Designing a minibinder against Galdieria THEM4

The binder covered a largely hydrophobic surface of the acyl-coenzyme A thioesterase THEM4 from Galdieria, made up of helices, loops and exposed strands, with positively charged residues around its edge. All structures and outcomes described here are predictions from a structural model, plausible but untested by experiment.

Target sequence: MTFSHENDKRDNNNVQNNLEEEFNSVCMQVEDAGSTPFDVKFMAKVLPIKEEQHFIAANKEFSVRMFHKKEENKVTYVVRSGERVQGPPGYVHGGAIATLLDDCLGSAVFLSGSFAMTANLNINYRKPIPLNSVRTVEAFFEKQEGRKLYAKGCIYDKDGSVHAEATGLFVVPRHLSQEK

Starting binder sequence: MDILLEIFERALDPEGYEEALKELTEIAENSKDELERIIAKIFIKIARAYIENGGDWEKIFSFD

Folding the sequences together gives this model.
């Protein structure tokens, strides 16, 4: 082994450790601001499924911690992105971004008191998210009109600027509606 | 929260449905944890619809 190989391994481990420390620090900040953590397995769209079968929870290239602040109808995801979610070179795939927004908006709807499924998701991509990063997703439940539930959200950079934003329409399936 | 999931899984079995539904209702009405109350109420609606529709997830997950 050359000195270069040893340094490359140490450098990669240091980056992963720093990223994990950042991830944990951001999670602590969200909780200190009044949000309460919750577990993804209660928010799964397809029930009953095991955690290792859930699209977000099973993806080893994302680490996600989920928080709810009920007085604001707000859900916050803290997301650590690895390398195997790549789209453009060096950046997170747009479909992975869409999945994070869909899941987070869906959680805001779920925690408002309804199981509803995505009927429409509109996303504005503002700037790319680098691989090996920590970012936050925030989503808000807005309103309900019969079986229709509306939510909105954003993925934020560390400086508070927006990576992407979404609006979503979710619909309660007829067999789960209070009305026939 | 793992307890909620275990109860819900029993509610999806016709043999365990009635007892599990009672347990979910108790949590939905009396749990001190608001997240538990929210989740239990949703689980009750899903389990009831699932059993009443013959265990047909396609019906449950259809908009119509």
């Amino acid at each position: 082994m050359t000195f270069s190989h040893e340094n490359d391994k140490r450098d990669n481990n240091n980056v992963q450790n720093n990223l994990e420390e950042e991830f944990n620090s951001v999670c602590m900040q969200v909780e200190d601001a009044g949000s309460t953590p919750f577990d993804v397995k209660f928010m799964a769209k397809v029930l009953p499924i095991k955690e290792e079968q859930h699209f977000i929870a099973a993806n080893k290239e994302f680490s996600v911690r989920m928080f709810h602040k009920k007085e604001e109808n707000k859900v916050t995801y803290v997301v650590r992105s690895g390398e195997r979610v790549q789209g453009p070179p060096g950046y997170v795939h747009g479909g992975a971004i869409a999945t994070l927004l869909d899941d987070c908006l869906g959680s805001a709807v779920f925690l408002s008191g309804s199981f509803a499924m995505t009927a429409n998701l509109n996303i504005n991509y503002r700037k790319p998210i680098p691989l090996n990063s920590v970012r936050t997703v925030e989503a808000f439940f807005e309103k309900q009109e019969g079986r229709k539930l509306y939510a909105k959200g954003c993925i934020y950079d560390k400086d508070g600027s927006v990576h992407a934003e979404a609006t979503g329409l979710f619909v309660v399936p007829r067999h789960l509606s209070q009305e026939k | 929260m793992d307890i909620l999931l275990e109860i819900f899984e029993r509610a999806l079995d016709p043999e365990g449905y009635e007892e599990a539904l009672k347990e979910l209702t108790e949590i939905a009405e009396n749990s001190k944890d608001e997240l538990e109350r929210i989740i239990a109420k949703i689980f009750i609606k899903i389990a009831r619809a699932y059993i009443e529709n013959g265990g047909d997830w396609e019906k449950i997950f259809s908009f119509d």

At the start, the 64-residue binder laid its first helix near target K41, F42 and P48. Its third helix ran from target K70 across F110 to F115 and on to L176, while its fourth helix and tail reached target M117, A119 and V171. Each design was made from, and compared with, the best one so far, called the template.

1. I38->V + A49->R + N53->S, all in the third helix, weakened the modelled interaction. Binder V38 kept the contact with target L111. R49 hydrogen-bonded to the backbone of target H175 and lay against L176, but also brought its positive charge close to target K180. Binder S53 lost the hold that asparagine had on target H175. Repulsion and the lost contact may have outweighed the new bond, and the starting binder remained the template.

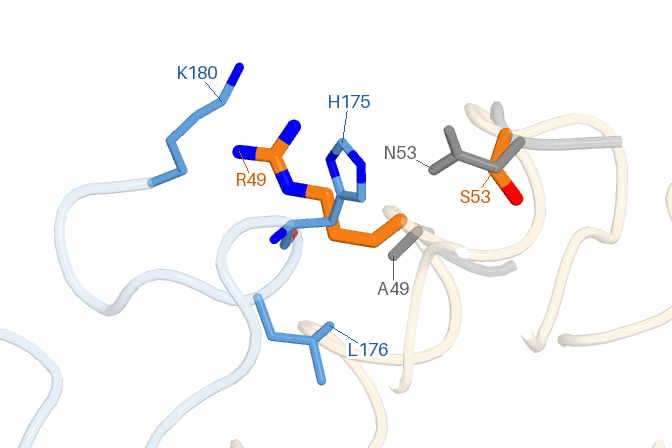
Binder edits A49->R and N53->S beside target H175, L176 and K180, with old side chains gray, new ones orange and target residues blue. The close-ups each come from a single predicted structure, whose polar contacts are dashed; the text counts only contacts that most of the models share.

2. Y50->R left the modelled interaction about the same. Neither side chain at this third-helix position made lasting contact with the target, which probably explains why so different a residue was tolerated. Binder K59 and F61 picked up contacts with target H175 and L176, respectively, to no clear benefit. The edit was not kept.

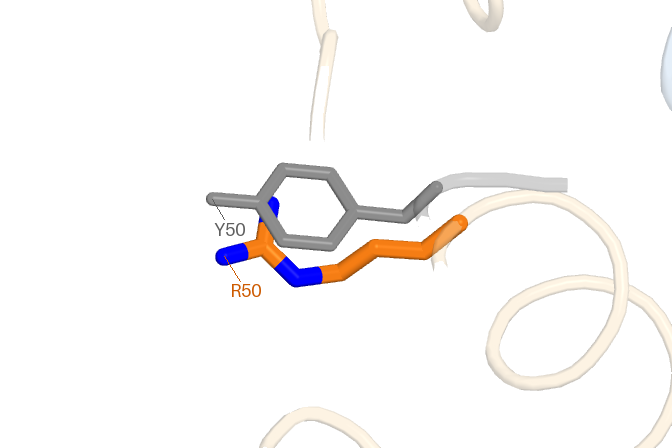
Binder edit Y50->R, with no target residue near enough to be drawn.

3. With L35->N + I42->Y + I60->F, the modelled interaction became much weaker. In the template, binder L35 rested against target F38, H68 and L111, binder I42 against target F110 and the G113 to F115 loop, and binder I60 against target L176. The edited binder could not be placed reliably, so its contacts were unknown. A polar amide in a hydrophobic site and rings in place of compact side chains were all plausible causes. The design was discarded.

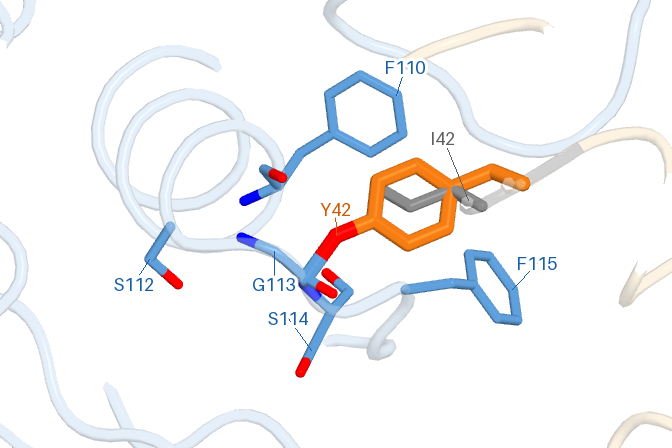
Binder edit I42->Y near target F110, S112, G113, S114 and F115.

4. F61->N, in the fourth helix, gave a weaker modelled interaction and was dropped. The phenylalanine had spanned target F115 and M117, whereas asparagine reached only M117. A backbone hydrogen bond with target R174 also shifted from binder F63 to S62. Because the edit stood alone, it offered good evidence that this site preferred a large nonpolar ring to a small polar group.

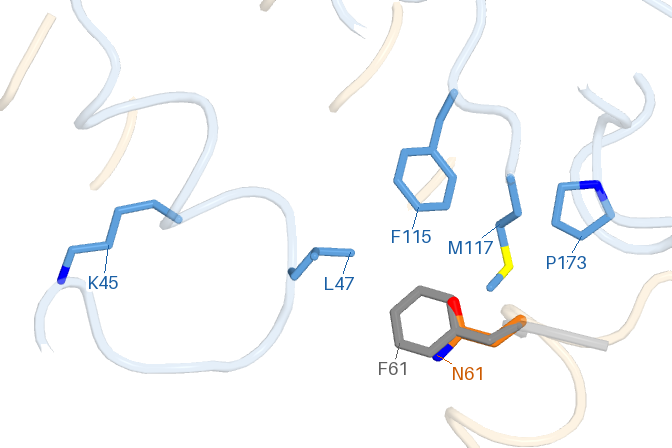
Binder edit F61->N among target K45, L47, F115, M117 and P173.

5. D2->E + I42->F + K59->D also weakened the modelled interaction. Binder D2 had formed a salt bridge with target K41, and binder K59 had only grazed target H175. The model gave no dependable placement, so the effects could not be separated. This was, however, the second design with a ring at binder position 42, suggesting that there was little spare room against the target loop. The template was unchanged.

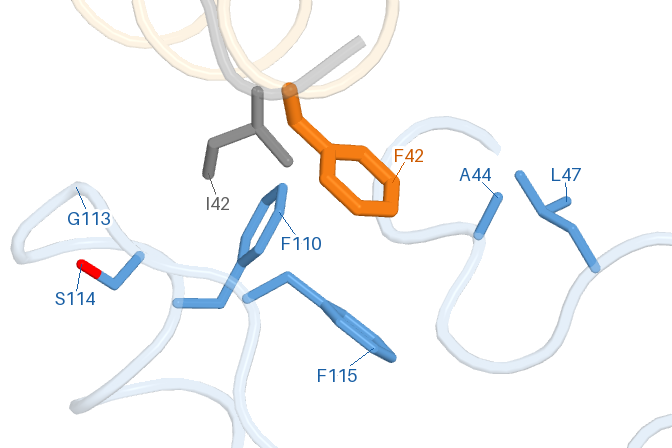
Binder edit I42->F near target F110, G113, S114 and F115.

6. L35->H + I39->W + I46->Y made the modelled interaction far weaker. These residues lined the contact face of the third helix: besides the contacts of L35, binder I39 had met target F42, and binder I46 had met target F115 and L176. Again the binder's position was uncertain. Replacing aliphatic side chains with rigid, partly polar rings may have prevented the helix from seating. None of the edits was retained.

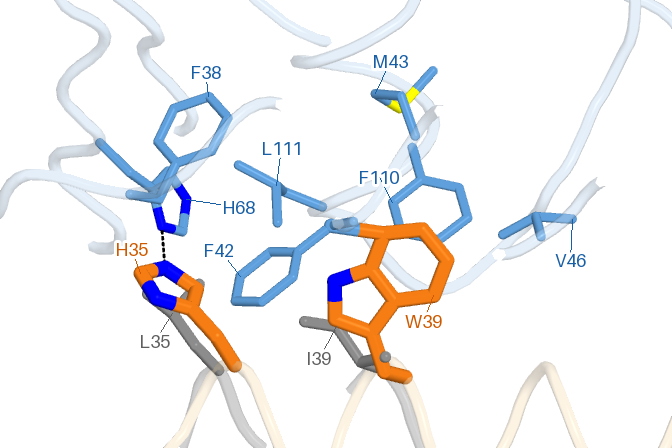
Binder edits L35->H and I39->W near target F38, F42, H68, F110 and L111.

7. F8->Y + I38->K + A49->V strengthened the modelled interaction. In the first helix, binder F8 had lacked a steady partner, but tyrosine lay against target V46 and hydrogen-bonded to its backbone, presumably through the added hydroxyl. Binder K38 lay along target S112 and G113, where isoleucine had touched L111. Binder V49 filled space beside target H175 and L176 that alanine had scarcely reached, without the charge of the earlier arginine. Binder I39, F43 and K59 also gained contacts with target F110, F42 and H175, respectively. No one edit could be credited, and all three entered the new template.

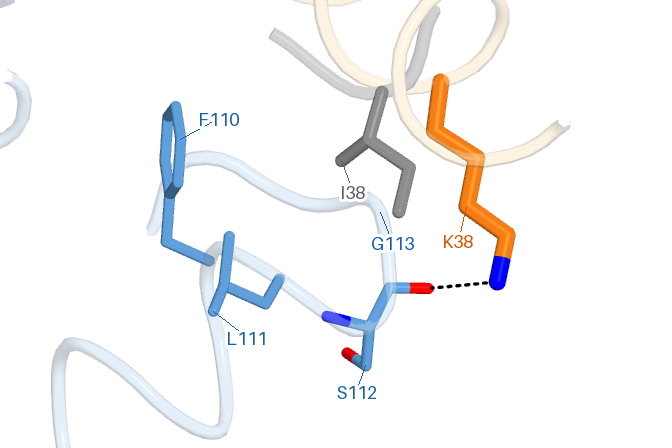
Binder edit I38->K beside target F110, L111, S112 and G113.

8. After F43->M + K59->N + F63->Y, the modelled interaction was much weaker. Binder F43 had rested on target F42 and V46, but methionine only brushed V46. Binder N59 traded close packing against target H175 for a hydrogen bond involving the backbone. In the tail, Y63 kept the ring's contacts with target M117, A119 and V171 and bonded to the backbone of T118, while the bond with R174 passed to binder S62. Binder L35 also lost target F38. The new hydrogen bonds apparently did not repay the lost hydrophobic contact, and the design was set aside.

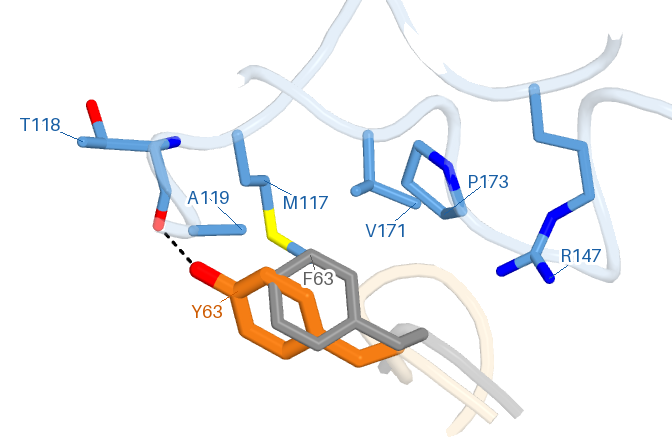
Binder edit F63->Y among target M117, T118, A119, R147 and V171.

9. E34->H + F61->S + F63->Y weakened the modelled interaction. Histidine gave up the salt bridge between binder E34 and target K70. Binder F61 had by now been nestled among target L47, P48, F115 and M117, and serine left that site almost empty. Y63 behaved as before, and binder D64 lost a salt bridge with target R174. Gains elsewhere, including a salt bridge from binder E9 to target K45, did not compensate. Given design 4, removal of the F61 ring was a likely contributor. The template stood.

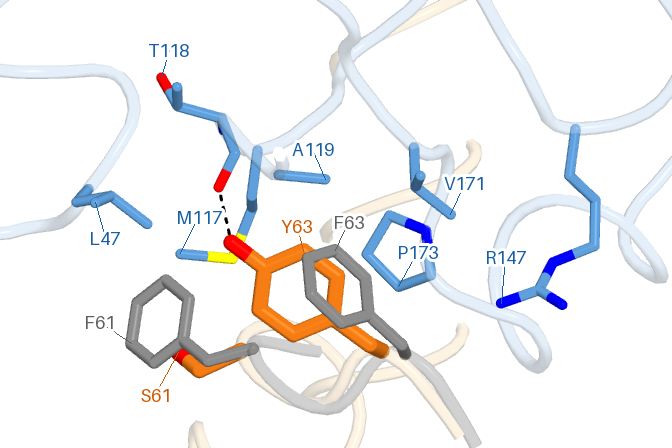
Binder edits F63->Y and F61->S near target L47, M117, T118, A119 and V171.

10. E9->H made the modelled interaction far stronger. In the template, this first-helix glutamate had no consistent partner, whereas histidine hydrogen-bonded to the backbone of target K45. Histidine can donate a hydrogen bond to a backbone carbonyl, which a charged glutamate cannot. Next to binder Y8, it may have helped fasten the helix to the target's main chain, although the new bond alone did not obviously explain so large a gain. This design became the template.

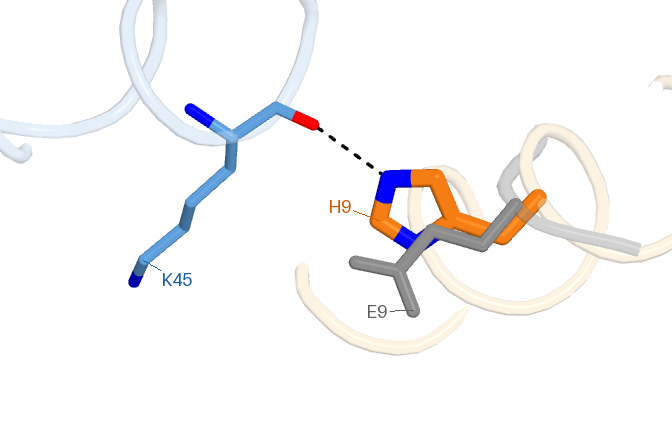
Binder edit E9->H beside target K45.

11. E34->S produced no appreciable change in the modelled interaction. Serine, early in the third helix, hardly reached target K70, so the salt bridge disappeared. Exposed ion pairs often contribute little because water competes for both charges, and this one seemed dispensable. The template kept E34.

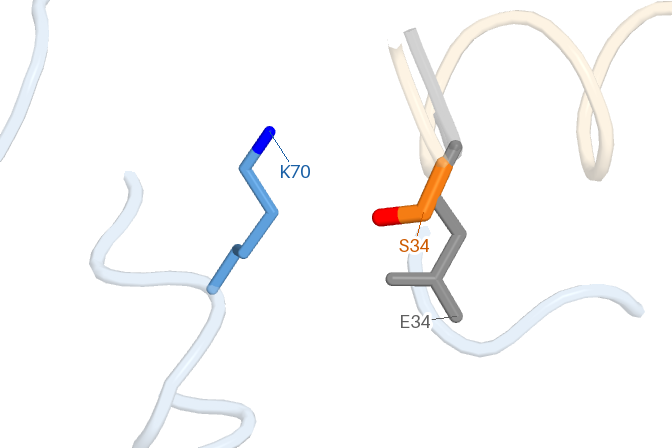
Binder edit E34->S beside target K70.

12. I60->L + S62->D + F63->V led to a weaker modelled interaction. Leucine preserved the contact with target L176. Binder D62 formed a salt bridge and a backbone hydrogen bond with target R174, which serine had only skimmed. V63 still touched target M117 and V171, but lost A119 and its own backbone bond with R174. The smaller side chain probably left the site underfilled, and the edits were not adopted.

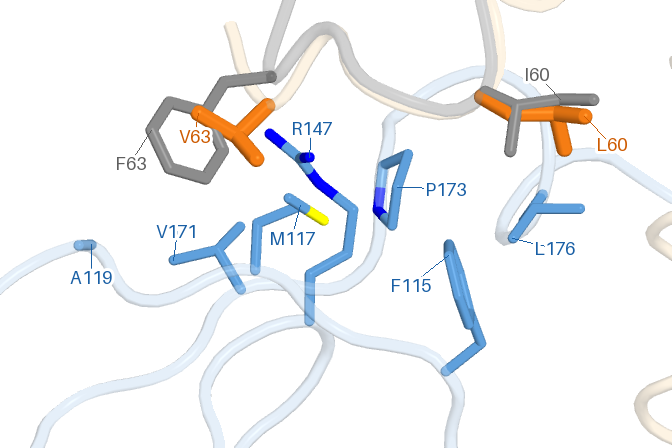
Binder edits F63->V and I60->L near target F115, M117, A119, V171 and L176.

13. The modelled interaction weakened with G55->L + K59->Q + I60->L. Binder L55, in the loop before the fourth helix, reached target H175 as glycine had not, while Q59 largely withdrew from it. L60 still met target L176. Binder F61 lost target P48, and binder F63 lost its backbone bond with target R174. Replacing a flexible loop glycine may have displaced the downstream segment, though the other edits could also have done so. The template was retained.

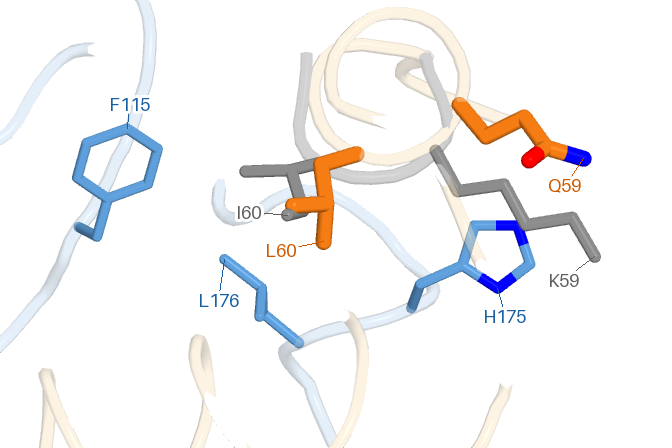
Binder edits I60->L and K59->Q near target F115, H175 and L176.

14. K59->Q + I60->L + F63->V likewise gave a weaker modelled interaction. This time binder Q59 both lay against target H175 and hydrogen-bonded to it, and L60 stayed on target L176. However, V63 again lacked the contacts with target A119 and R174, and binder F61 slipped off target F115. An added polar contact once more appeared to be a poor exchange for aromatic packing, and the design was rejected.

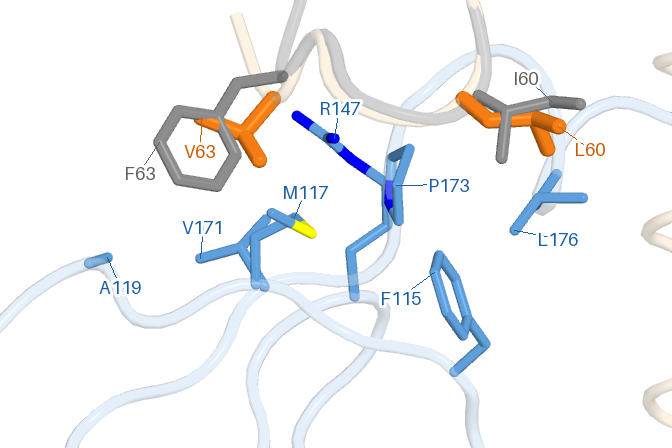
Binder edits F63->V and I60->L beside target F115, M117, A119, R147, V171 and L176.

15. Y50->R + I60->L + F63->V weakened the modelled interaction and was not carried forward. Binder R50 stayed clear of the target, L60 kept target L176, and V63 showed the same losses as before. Since Y50->R had been neutral in design 2, the other edits were the likelier cause. The contacts pointed to F63->V, but it never appeared without I60->L, which was also present in the weaker design 13.

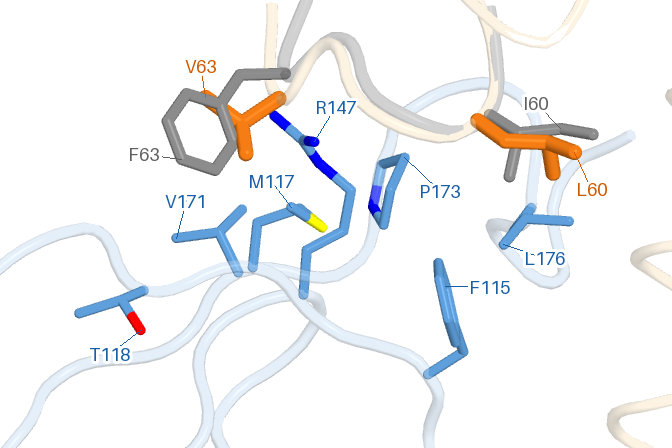
Binder edits F63->V and I60->L near target F115, M117, T118, V171 and L176.

The best binder overall was design 10, carrying F8->Y + E9->H + I38->K + A49->V. Its modelled interaction was far stronger than that of the starting binder, and its interface was predicted with confidence.

Final binder sequence: MDILLEIYHRALDPEGYEEALKELTEIAENSKDELERKIAKIFIKIARVYIENGGDWEKIFSFD

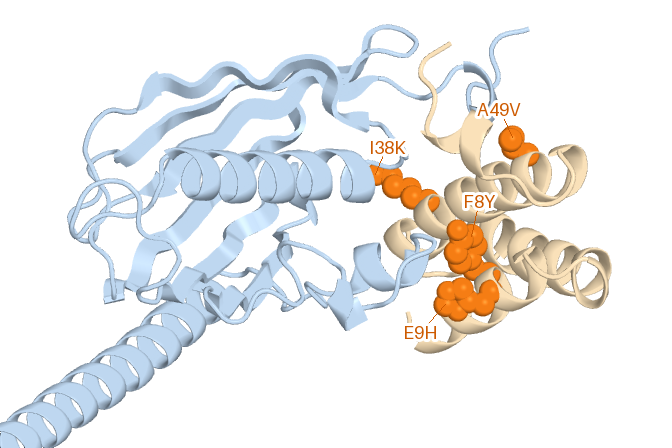
The whole final complex, with the target pale blue, the binder pale orange and the side chains that differ from the start shown as orange spheres.

For this target, the predictions favored a closely fitted hydrophobic center with hydrogen bonds to the target backbone at its edge. Aliphatic residues at binder positions 35, 39, 42 and 46 covered target F38, F42, F110, L111, F115 and L176, with isoleucine at binder position 60 also meeting L176. Phenylalanine was favored at binder position 61, against target L47, P48, F115 and M117, and, on less direct evidence, at positions 43 and 63. Histidine at binder position 9, bonded to the backbone of target K45, gave the clearest gain. Binder Y8, K38 and V49 were favored as a set, while positions 34 and 50 tolerated the single edits tried.

The predictions argued against shrinking the binder's interface phenylalanines or trading their packing for extra polar contacts. More tentatively, because those edits came in groups, they also disfavored rings or polar groups in place of the third helix's central aliphatic residues, and a positive charge near target K180.